# Editing a minibinder around a target tryptophan

A tryptophan sat in a loop of the target, a twin-arginine translocation pathway signal protein from Hyphomicrobiales, with the first helix of a 63-residue minibinder against it. All structures and binding effects here were computed, not measured, and may be mistaken.

Target sequence: MLARRALLTSLAAAVLAGCQTTALTAPPVAIGAVRVDTAPLAAKGQSATAALIKPMLERELASLRTAGGGRGATLQVSVTGLYLTSYAGGQAATLGNDTLESEAVLVGADGREIARYPILAIMSPSFGGAWYRPDVNQRRVEALVGSNAQWIRRAVGG

Starting binder: QISPEFTELIKQHARDIYRASLRQPGTADLALDNLQIIADDFPDNKEIQEVTRELMEEIRRRQ

Structure prediction before any mutation:
Amino acid sequence: MLARRALLTSLAAAVLAGCQTTALTAPPVAIGAVRVDTAPLAAKGQSATAALIKPMLERELASLRTAGGGRGATLQVSVTGLYLTSYAGGQAATLGNDTLESEAVLVGADGREIARYPILAIMSPSFGGAWYRPDVNQRRVEALVGSNAQWIRRAVGG
Amino acid sequence: QISPEFTELIKQHARDIYRASLRQPGTADLALDNLQIIADDFPDNKEIQEVTRELMEEIRRRQ
């Protein structure tokens, strides 16, 4: 007889790994193109960071495109908010979190909206590395982009 | 050489990375990378070496 408890334990562990998915019952859709728009950040005075985020997020989402390309939906991602919390260094630097807000929209080949997903990536600023390094803010943005892309992939079925 | 006060700030930051990895699933590799960076930045500081090594071992144990 097989050990039924061991099988159930393995299945339960797999289910728990997905608990950060934000909202999503949308069925998977073939994606032929990915478009990232960081103009909303630039409009808020964050043009340098917007220019950094766009290629990073495009790279993180590139795996969503199918080999057939041009016959699928377009994934349109608008990056609408970036917040890097105060990071003073030192003992009592109890910081909020860094956040990256985006909205992922699937648009069908006929031009109609299939689905729309608000995405909020939340990361501890500690994941930017040590505050004393000159690249800490770039590393904070990189962590946020990775997390935001992970939530987008989960939302669209990937 | 860095001051004892700065050393304590770095050690506290290493602990903050570890605590964040407990709260956010799927961040173990990111935490290990950042702790390794701290260890590499202060190769001759025994206190920092000991704290980062201990925290990295604990993260690995929990993976």
């Amino acid at each position: 007889m097989l050990a039924r408890r061991a099988l159930l334990t393995s299945l339960a562990a797999a289910v728990l790994a997905g608990c950060q998915t934000t909202a999503l019952t949308a069925p998977p859709v073939a994606i032929g193109a990915v478009r990232v728009d960081t103009a909303p950040l630039a409009a808020k005075g964050q043009s340098a960071t917007a220019a950094l985020i766009k290629p990073m997020l495009e790279r993180e989402l590139a795996s969503l495109r199918t080999a057939g390309g041009g016959r699928g939906a377009t994934l349109q991602v608008s990056v609408t908010g970036l917040y890097l919390t105060s990071y003073a260094g030192g003992q009592a630097a109890t910081l909020g979190n860094d956040t990256l807000e985006s909205e992922a929209v699937l648009v069908g080949a006929d031009g109609r909206e299939i689905a729309r997903y608000p995405i909020l990536a939340i990361m501890s600023p500690s994941f930017g590395g040590a505050w004393y390094r000159p690249d800490v803010n770039q590393r904070r943005v990189e962590a946020l982009v990775g997390s935001n892309a992970q939530w987008i992939r989960r939302a669209v079925g990937g | 050489q860095i001051s004892p006060e700065f050393t304590e700030l770095i050690k506290q930051h290493a602990r903050d990375i570890y605590r964040a990895s407990l709260r956010q699933p799927g961040t173990a590799d990111l935490a290990l990378d950042n702790l390794q960076i701290i260890a590499d930045d202060f190769p001759d500081n025994k206190e920092i070496q000991e704290v980062t090594r201990e925290l990295m071992e604990e993260i690995r144990r929990r993976q």

That tryptophan, Trp131, shared the site with the target's Phe127, Tyr132 and a nearby strand. Each variant was made from the incumbent, the best design so far, beginning with the starting binder.

## Variant 1: Thr27 to Leu, Asn34 to Met

With Thr27 to Leu and Asn34 to Met in place, the binder was predicted to underperform the incumbent. Thr27 had rested against target Phe127, while Asn34 hydrogen-bonded to the target's Phe127 backbone and Arg139. The variant could not be placed reliably, but methionine's lack of an amide may have mattered.

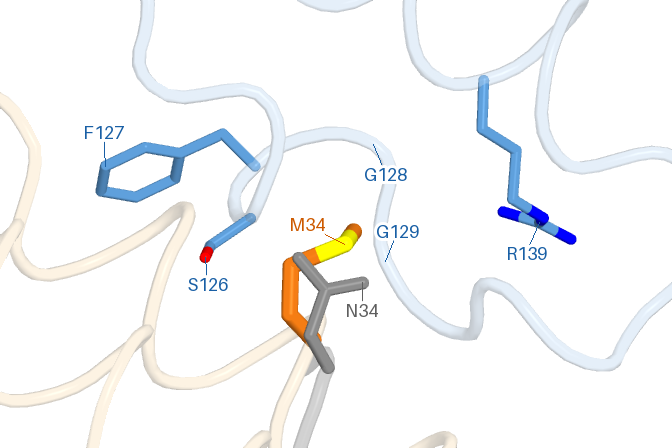
Asn34 to Met, with the old side chain gray, the new one orange and target residues, including Phe127 and Arg139, blue. Each close-up shows one of several predicted models, with close polar atoms joined by dashes; the discussion ignores those that don't recur across predictions.

## Variant 2: Phe6 to Leu, Gln24 to Met

Phe6 to Leu and Gln24 to Met left the modelled hold looser than the incumbent's. Phe6 had lain against target Trp131, and Gln24, in a binder loop, had hydrogen-bonded to the target backbone at Ile122 and Ser124. No dependable arrangement emerged; losing either the ring or the amide could have been responsible.

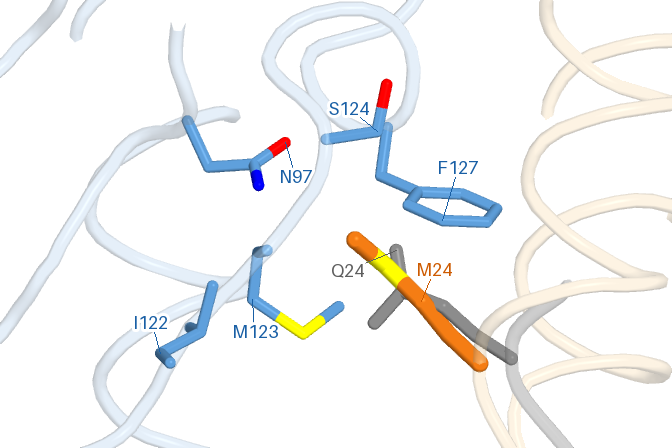
Gln24 to Met beside target Ile122, Met123 and Ser124.

## Variant 3: Ile10 to Phe, His13 to Trp

Relative to the incumbent, Ile10 to Phe and His13 to Trp made the predicted interaction weaker. Both original residues had touched target Trp131, and His13 had hydrogen-bonded to the target's Tyr87 and Gly129 backbone. Larger rings perhaps crowded this patch, although their placement was uncertain.

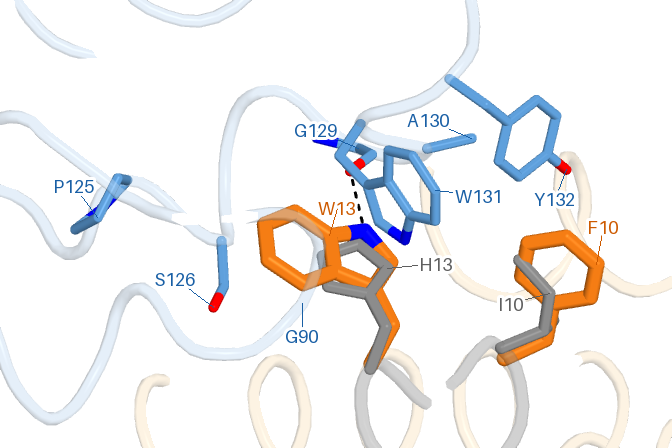
Ile10 to Phe and His13 to Trp near target Gly129, Trp131 and Tyr132.

## Variant 4: Gln24 to Leu, Asp41 to Tyr

Predicted binding dropped sharply with Gln24 to Leu and Asp41 to Tyr. Asp41, on the second helix, had hydrogen-bonded to target Tyr132 and formed a salt bridge with target Arg133. The new contacts were unresolved, but tyrosine lacks that charge and leucine cannot supply Gln24's hydrogen bonds, so both patches may have suffered.

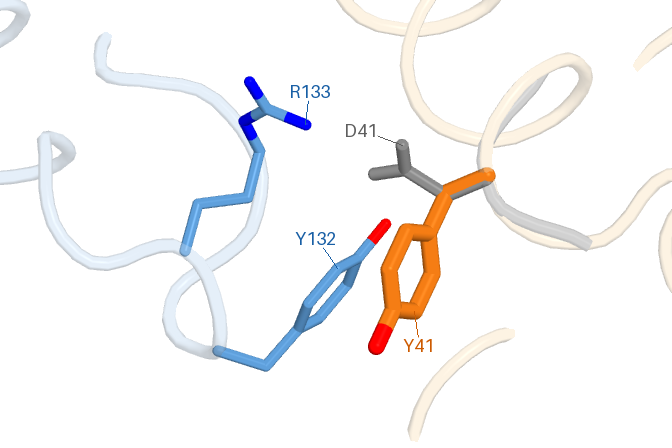
Asp41 to Tyr, overlaid on the earlier design's pose, near target Tyr132 and Arg133.

## Variant 5: Ala20 to Phe, Asn34 to His

Ala20 to Phe with Asn34 to His was flagged in prediction as probably looser than the incumbent. Both original residues had met target Phe127, alanine through packing and asparagine through a backbone hydrogen bond. Without a trustworthy complex, crowding around that residue remained only a plausible explanation.

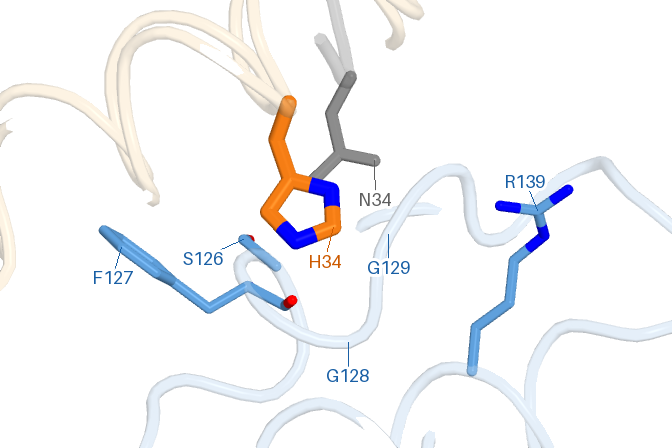
Asn34 to His beside target Phe127, Gly129 and Arg139.

## Variant 6: Ile10 to Tyr, His13 to Ile

Ile10 to Tyr with His13 to Ile registered as a predicted regression from the incumbent. The binder's position was unclear. Isoleucine could not reproduce His13's hydrogen bonds, and tyrosine may have been too bulky where Ile10 had met target Trp131 and Tyr132.

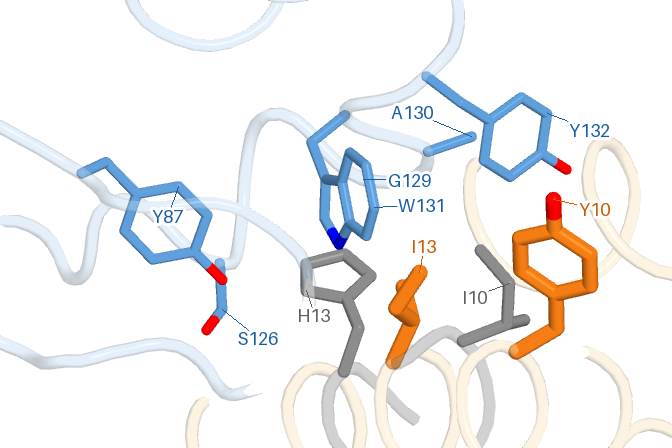
Ile10 to Tyr and His13 to Ile near target Tyr87, Trp131 and Tyr132.

## Variant 7: His13 to Asn, Asp16 to Asn

With His13 to Asn and Asp16 to Asn in place, the binder was predicted to outbind the incumbent by a wide margin. Asn13 kept the hydrogen bonds to the target's Tyr87 and Gly129 backbone, and added bonds to the side chain and backbone of target Trp131. Asp16 had only grazed target Ser126, whereas Asn16 hydrogen-bonded to the target's Gly90 backbone. Binder Ile17 and Gln24 also gained packing against target Gly129 and Phe127, respectively.

Small amides both donate and accept hydrogen bonds, which probably suited the accessible backbone of these glycine-rich loops. Neither edit was tested alone, and both were carried forward.

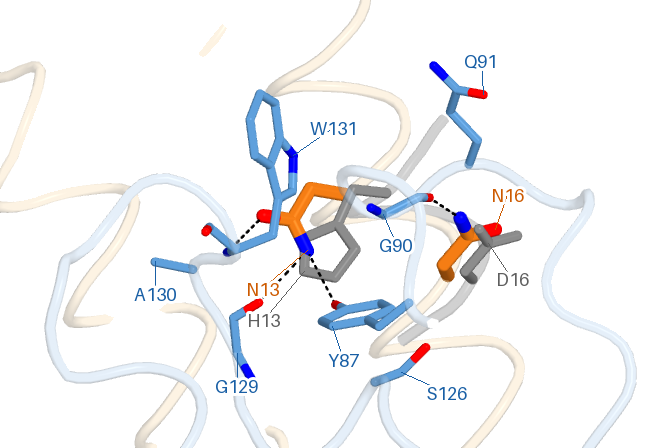
His13 to Asn and Asp16 to Asn among target Tyr87, Gly90, Gly129 and Trp131.

## Variant 8: Leu9 to Lys, Asp41 to Glu

Leu9 to Lys and Asp41 to Glu left the computed hold about as it was. Lys9 still lay against target Trp131, presumably through its hydrocarbon stem, and also reached target Gly90. Glu41 preserved aspartate's contacts with target Tyr132 and Arg133, while binder Asn16 shifted its hydrogen bond from target Gly90 to Gln91. Neither edit was kept.

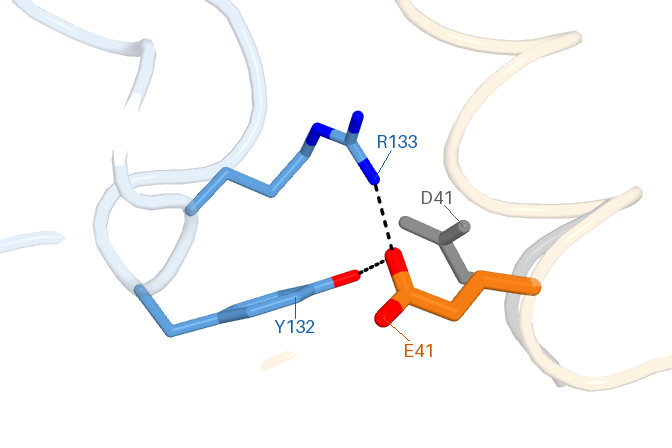
Asp41 to Glu beside target Tyr132 and Arg133.

## Variant 9: Ile10 to Val, Gly26 to Asn

Relative to the incumbent, Ile10 to Val and Gly26 to Asn made the predicted interaction stronger. The smaller valine retained contact with target Trp131 and Tyr132. Asn26 brushed target Gln150 and Arg154 from a loop position that had lacked a steady partner, and binder Gln24 gained packing against target Met123. These modest changes did not clearly explain the gain. Both edits were carried forward.

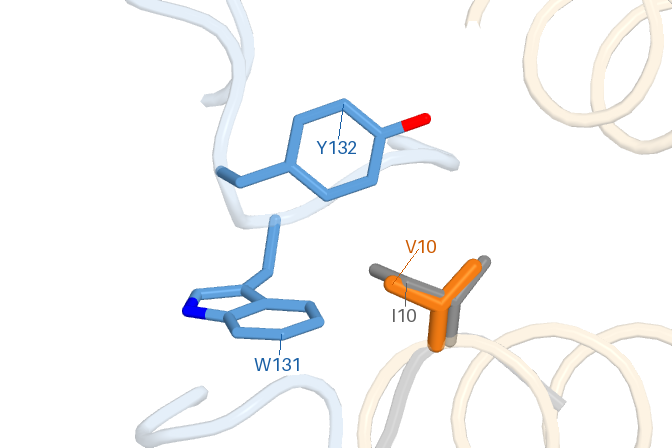
Ile10 to Val beside target Trp131 and Tyr132.

## Variant 10: Phe6 to Leu, Ala31 to Lys

Modelled binding fell steeply with Phe6 to Leu and Ala31 to Lys. In the incumbent, Phe6 touched both target Trp131 and Tyr132, while Ala31 scarcely reached target Phe127. No reliable complex emerged to distinguish lost aromatic packing from a poorly accommodated lysine.

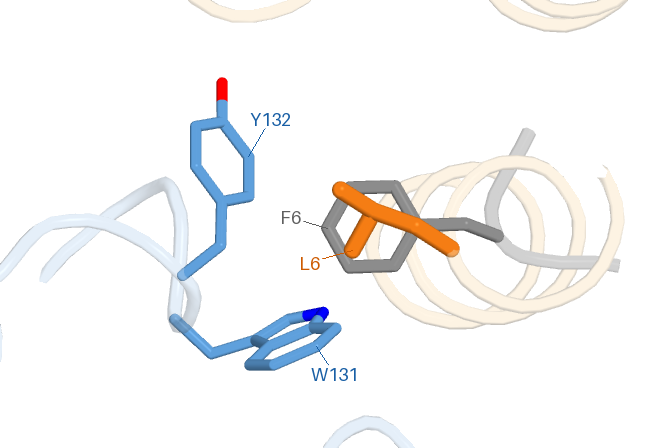
Phe6 to Leu near target Trp131 and Tyr132.

## Variant 11: Leu9 to Lys, Asn26 to Gly

Leu9 to Lys with Asn26 to Gly was probably indistinguishable from the incumbent in predicted binding. Lysine again preserved the contact with target Trp131, and glycine gave up only faint contacts. This hinted that Asn26 contributed little, though the accompanying lysine prevented a clean test. The incumbent stayed.

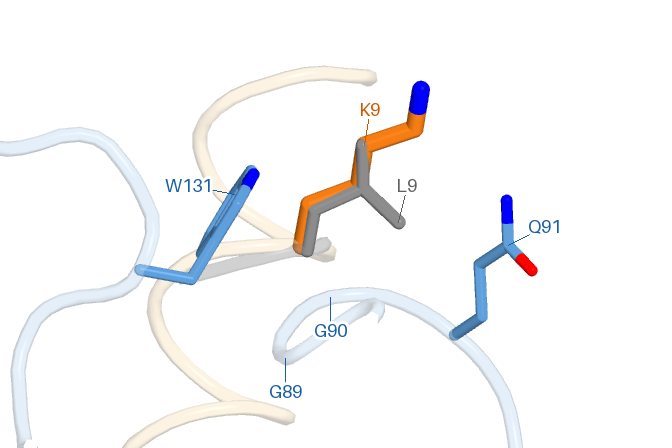
Leu9 to Lys near target Gly90 and Trp131.

## Variant 12: Phe6 to Leu, Ala20 to Leu

Phe6 to Leu with Ala20 to Leu marked a large predicted step back from the incumbent. The pair removed a ring beside target Trp131 and added bulk where alanine had met target Phe127. Either could have hurt, and the bound geometry was too uncertain to say which.

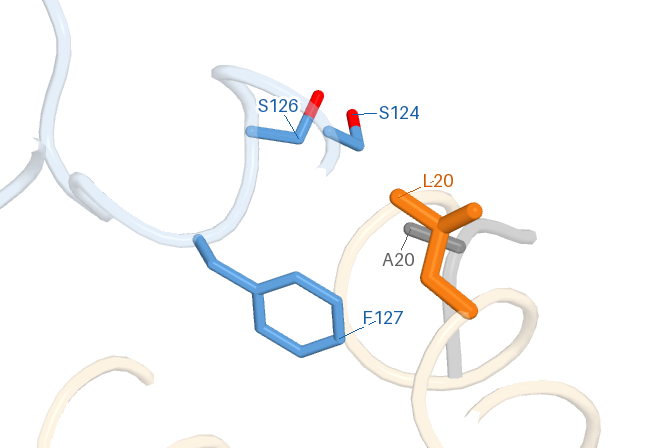
Ala20 to Leu near target Ser124, Ser126 and Phe127.

## Variant 13: Phe6 to Glu, Arg15 to Lys

Carrying Phe6 to Glu and Arg15 to Lys, the binder was expected to underperform the incumbent. Glu6 made no lasting contact with the target, and binder Val10 also lost its packing against target Trp131. Position 15 had no steady partner before or after, making the missing ring the likelier, though unproven, cause.

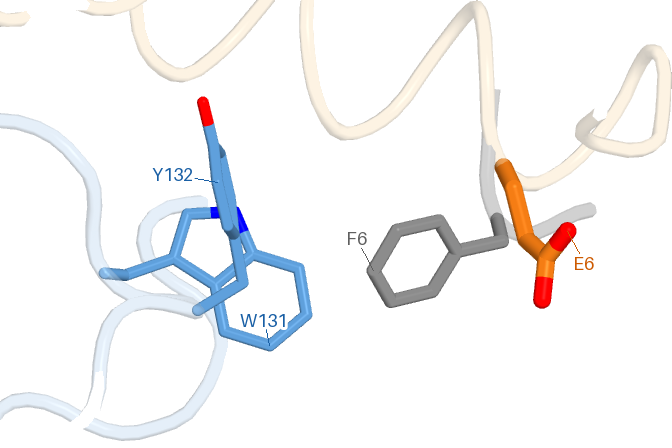
Phe6 to Glu near target Trp131 and Tyr132.

## Variant 14: Leu9 to Phe, Phe42 to Tyr

Leu9 to Phe and Phe42 to Tyr left the predicted hold far looser than the incumbent's. Leu9 had leaned on target Trp131, and Phe42, in a binder loop, on target Tyr132. The added ring or hydroxyl may have fitted badly, but no credible placement was available to show it.

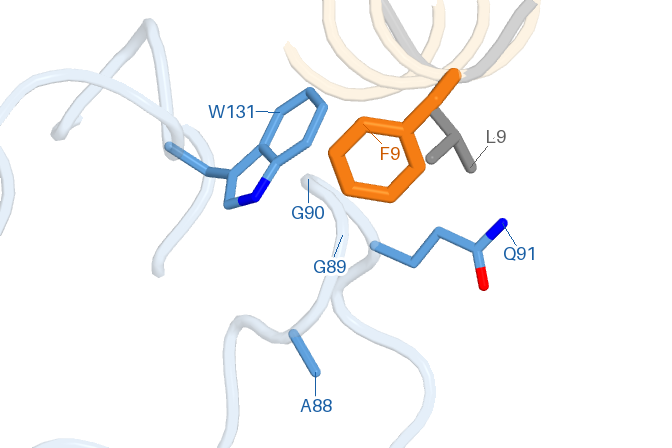
Leu9 to Phe, superimposed on the earlier design's pose, near target Gly90 and Trp131.

## Variant 15: Phe6 to Ile, Gln12 to Leu

Compared with the incumbent, Phe6 to Ile and Gln12 to Leu made the computed interaction much weaker. Leu12 settled against target Gly90 and Gln91, which glutamine had only skimmed, but Ile6 had no steady contact and binder Val10 lost target Trp131. Binder Asn13 gained a hydrogen bond to that tryptophan while losing its bond to target Tyr87. The new contacts apparently failed to offset the losses.

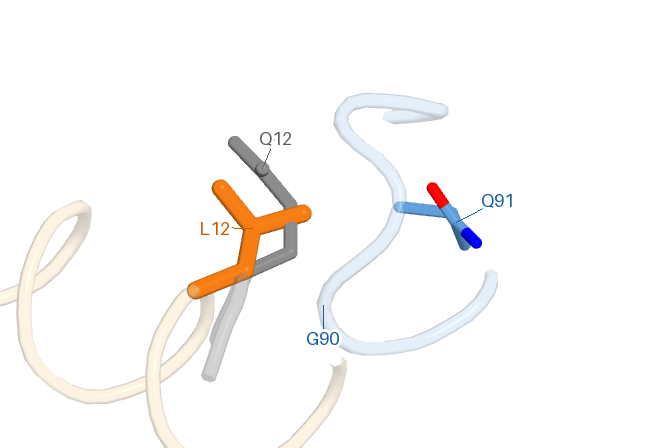
Gln12 to Leu beside target Gly90 and Gln91.

## Variant 16: Gln24 to Tyr, Ile37 to Tyr

Given Gln24 to Tyr and Ile37 to Tyr, predicted binding dropped heavily. Gln24 had combined backbone hydrogen bonds with packing against target Met123 and Phe127, while Ile37 lay against target Arg133. Bulky rings may have disturbed either fit, though where they sat remained unknown.

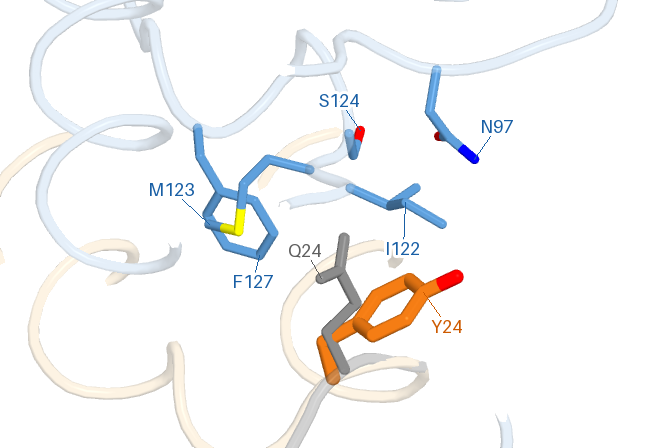
Gln24 to Tyr, laid over the earlier design's pose, near target Ile122, Met123, Ser124 and Phe127.

## Variant 17: Arg23 to Asp, Asn34 to Ser

The prediction flagged Arg23 to Asp with Asn34 to Ser as probably looser than the incumbent. Asp23 lost arginine's marginal contact with target Ser124. Ser34 only grazed target Phe127 and Gly129, and asparagine's hydrogen bonds were gone, suggesting that serine was too short to replace it.

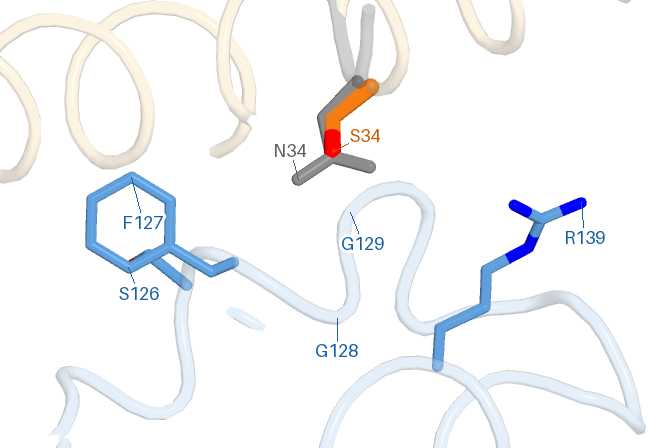
Asn34 to Ser near target Phe127, Gly129 and Arg139.

## The resulting design

The best design was variant 9, predicted to bind far better than the start. It carried Ile10 to Val, His13 to Asn, Asp16 to Asn and Gly26 to Asn.

Final binder: QISPEFTELVKQNARNIYRASLRQPNTADLALDNLQIIADDFPDNKEIQEVTRELMEEIRRRQ

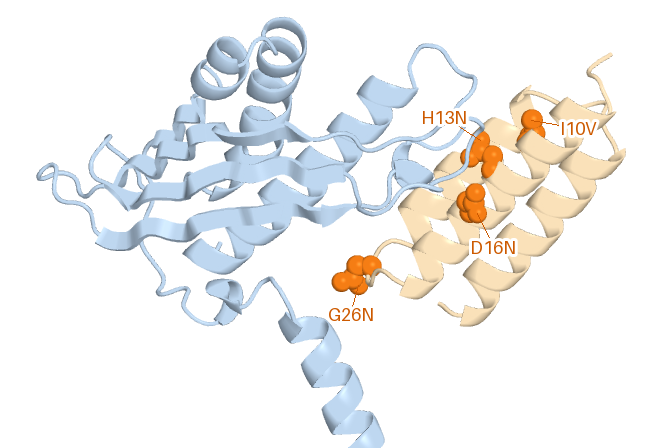
The final complex, with the target pale blue, the binder pale orange and side chains that differ from the start as orange spheres.

## What the target wanted from a binder

The predictions favored hydrophobic packing around target Trp131 and Tyr132, supplied by binder Phe6, Leu9, Val10 and Phe42, with lysine apparently tolerated at position 9. They also favored amides facing target backbone. Binder Asn13 and Asn16 together brought the largest predicted gain, and every variant replacing Gln24 or Asn34 fared worse.

Near target Phe127, the favored binder kept a small Ala20 alongside Thr27 and Leu30. At target Arg133, it offered Ile37 for packing and an acid at position 41, where either aspartate or glutamate formed the salt bridge.

Because edits came in pairs, these preferences remained inferences. Taken together, the predictions argued against removing the binder's Phe6 ring, enlarging Ala20, trading its backbone-binding amides for hydrophobic side chains, or putting large aromatics at positions 9, 10, 13, 24, 37 and 41.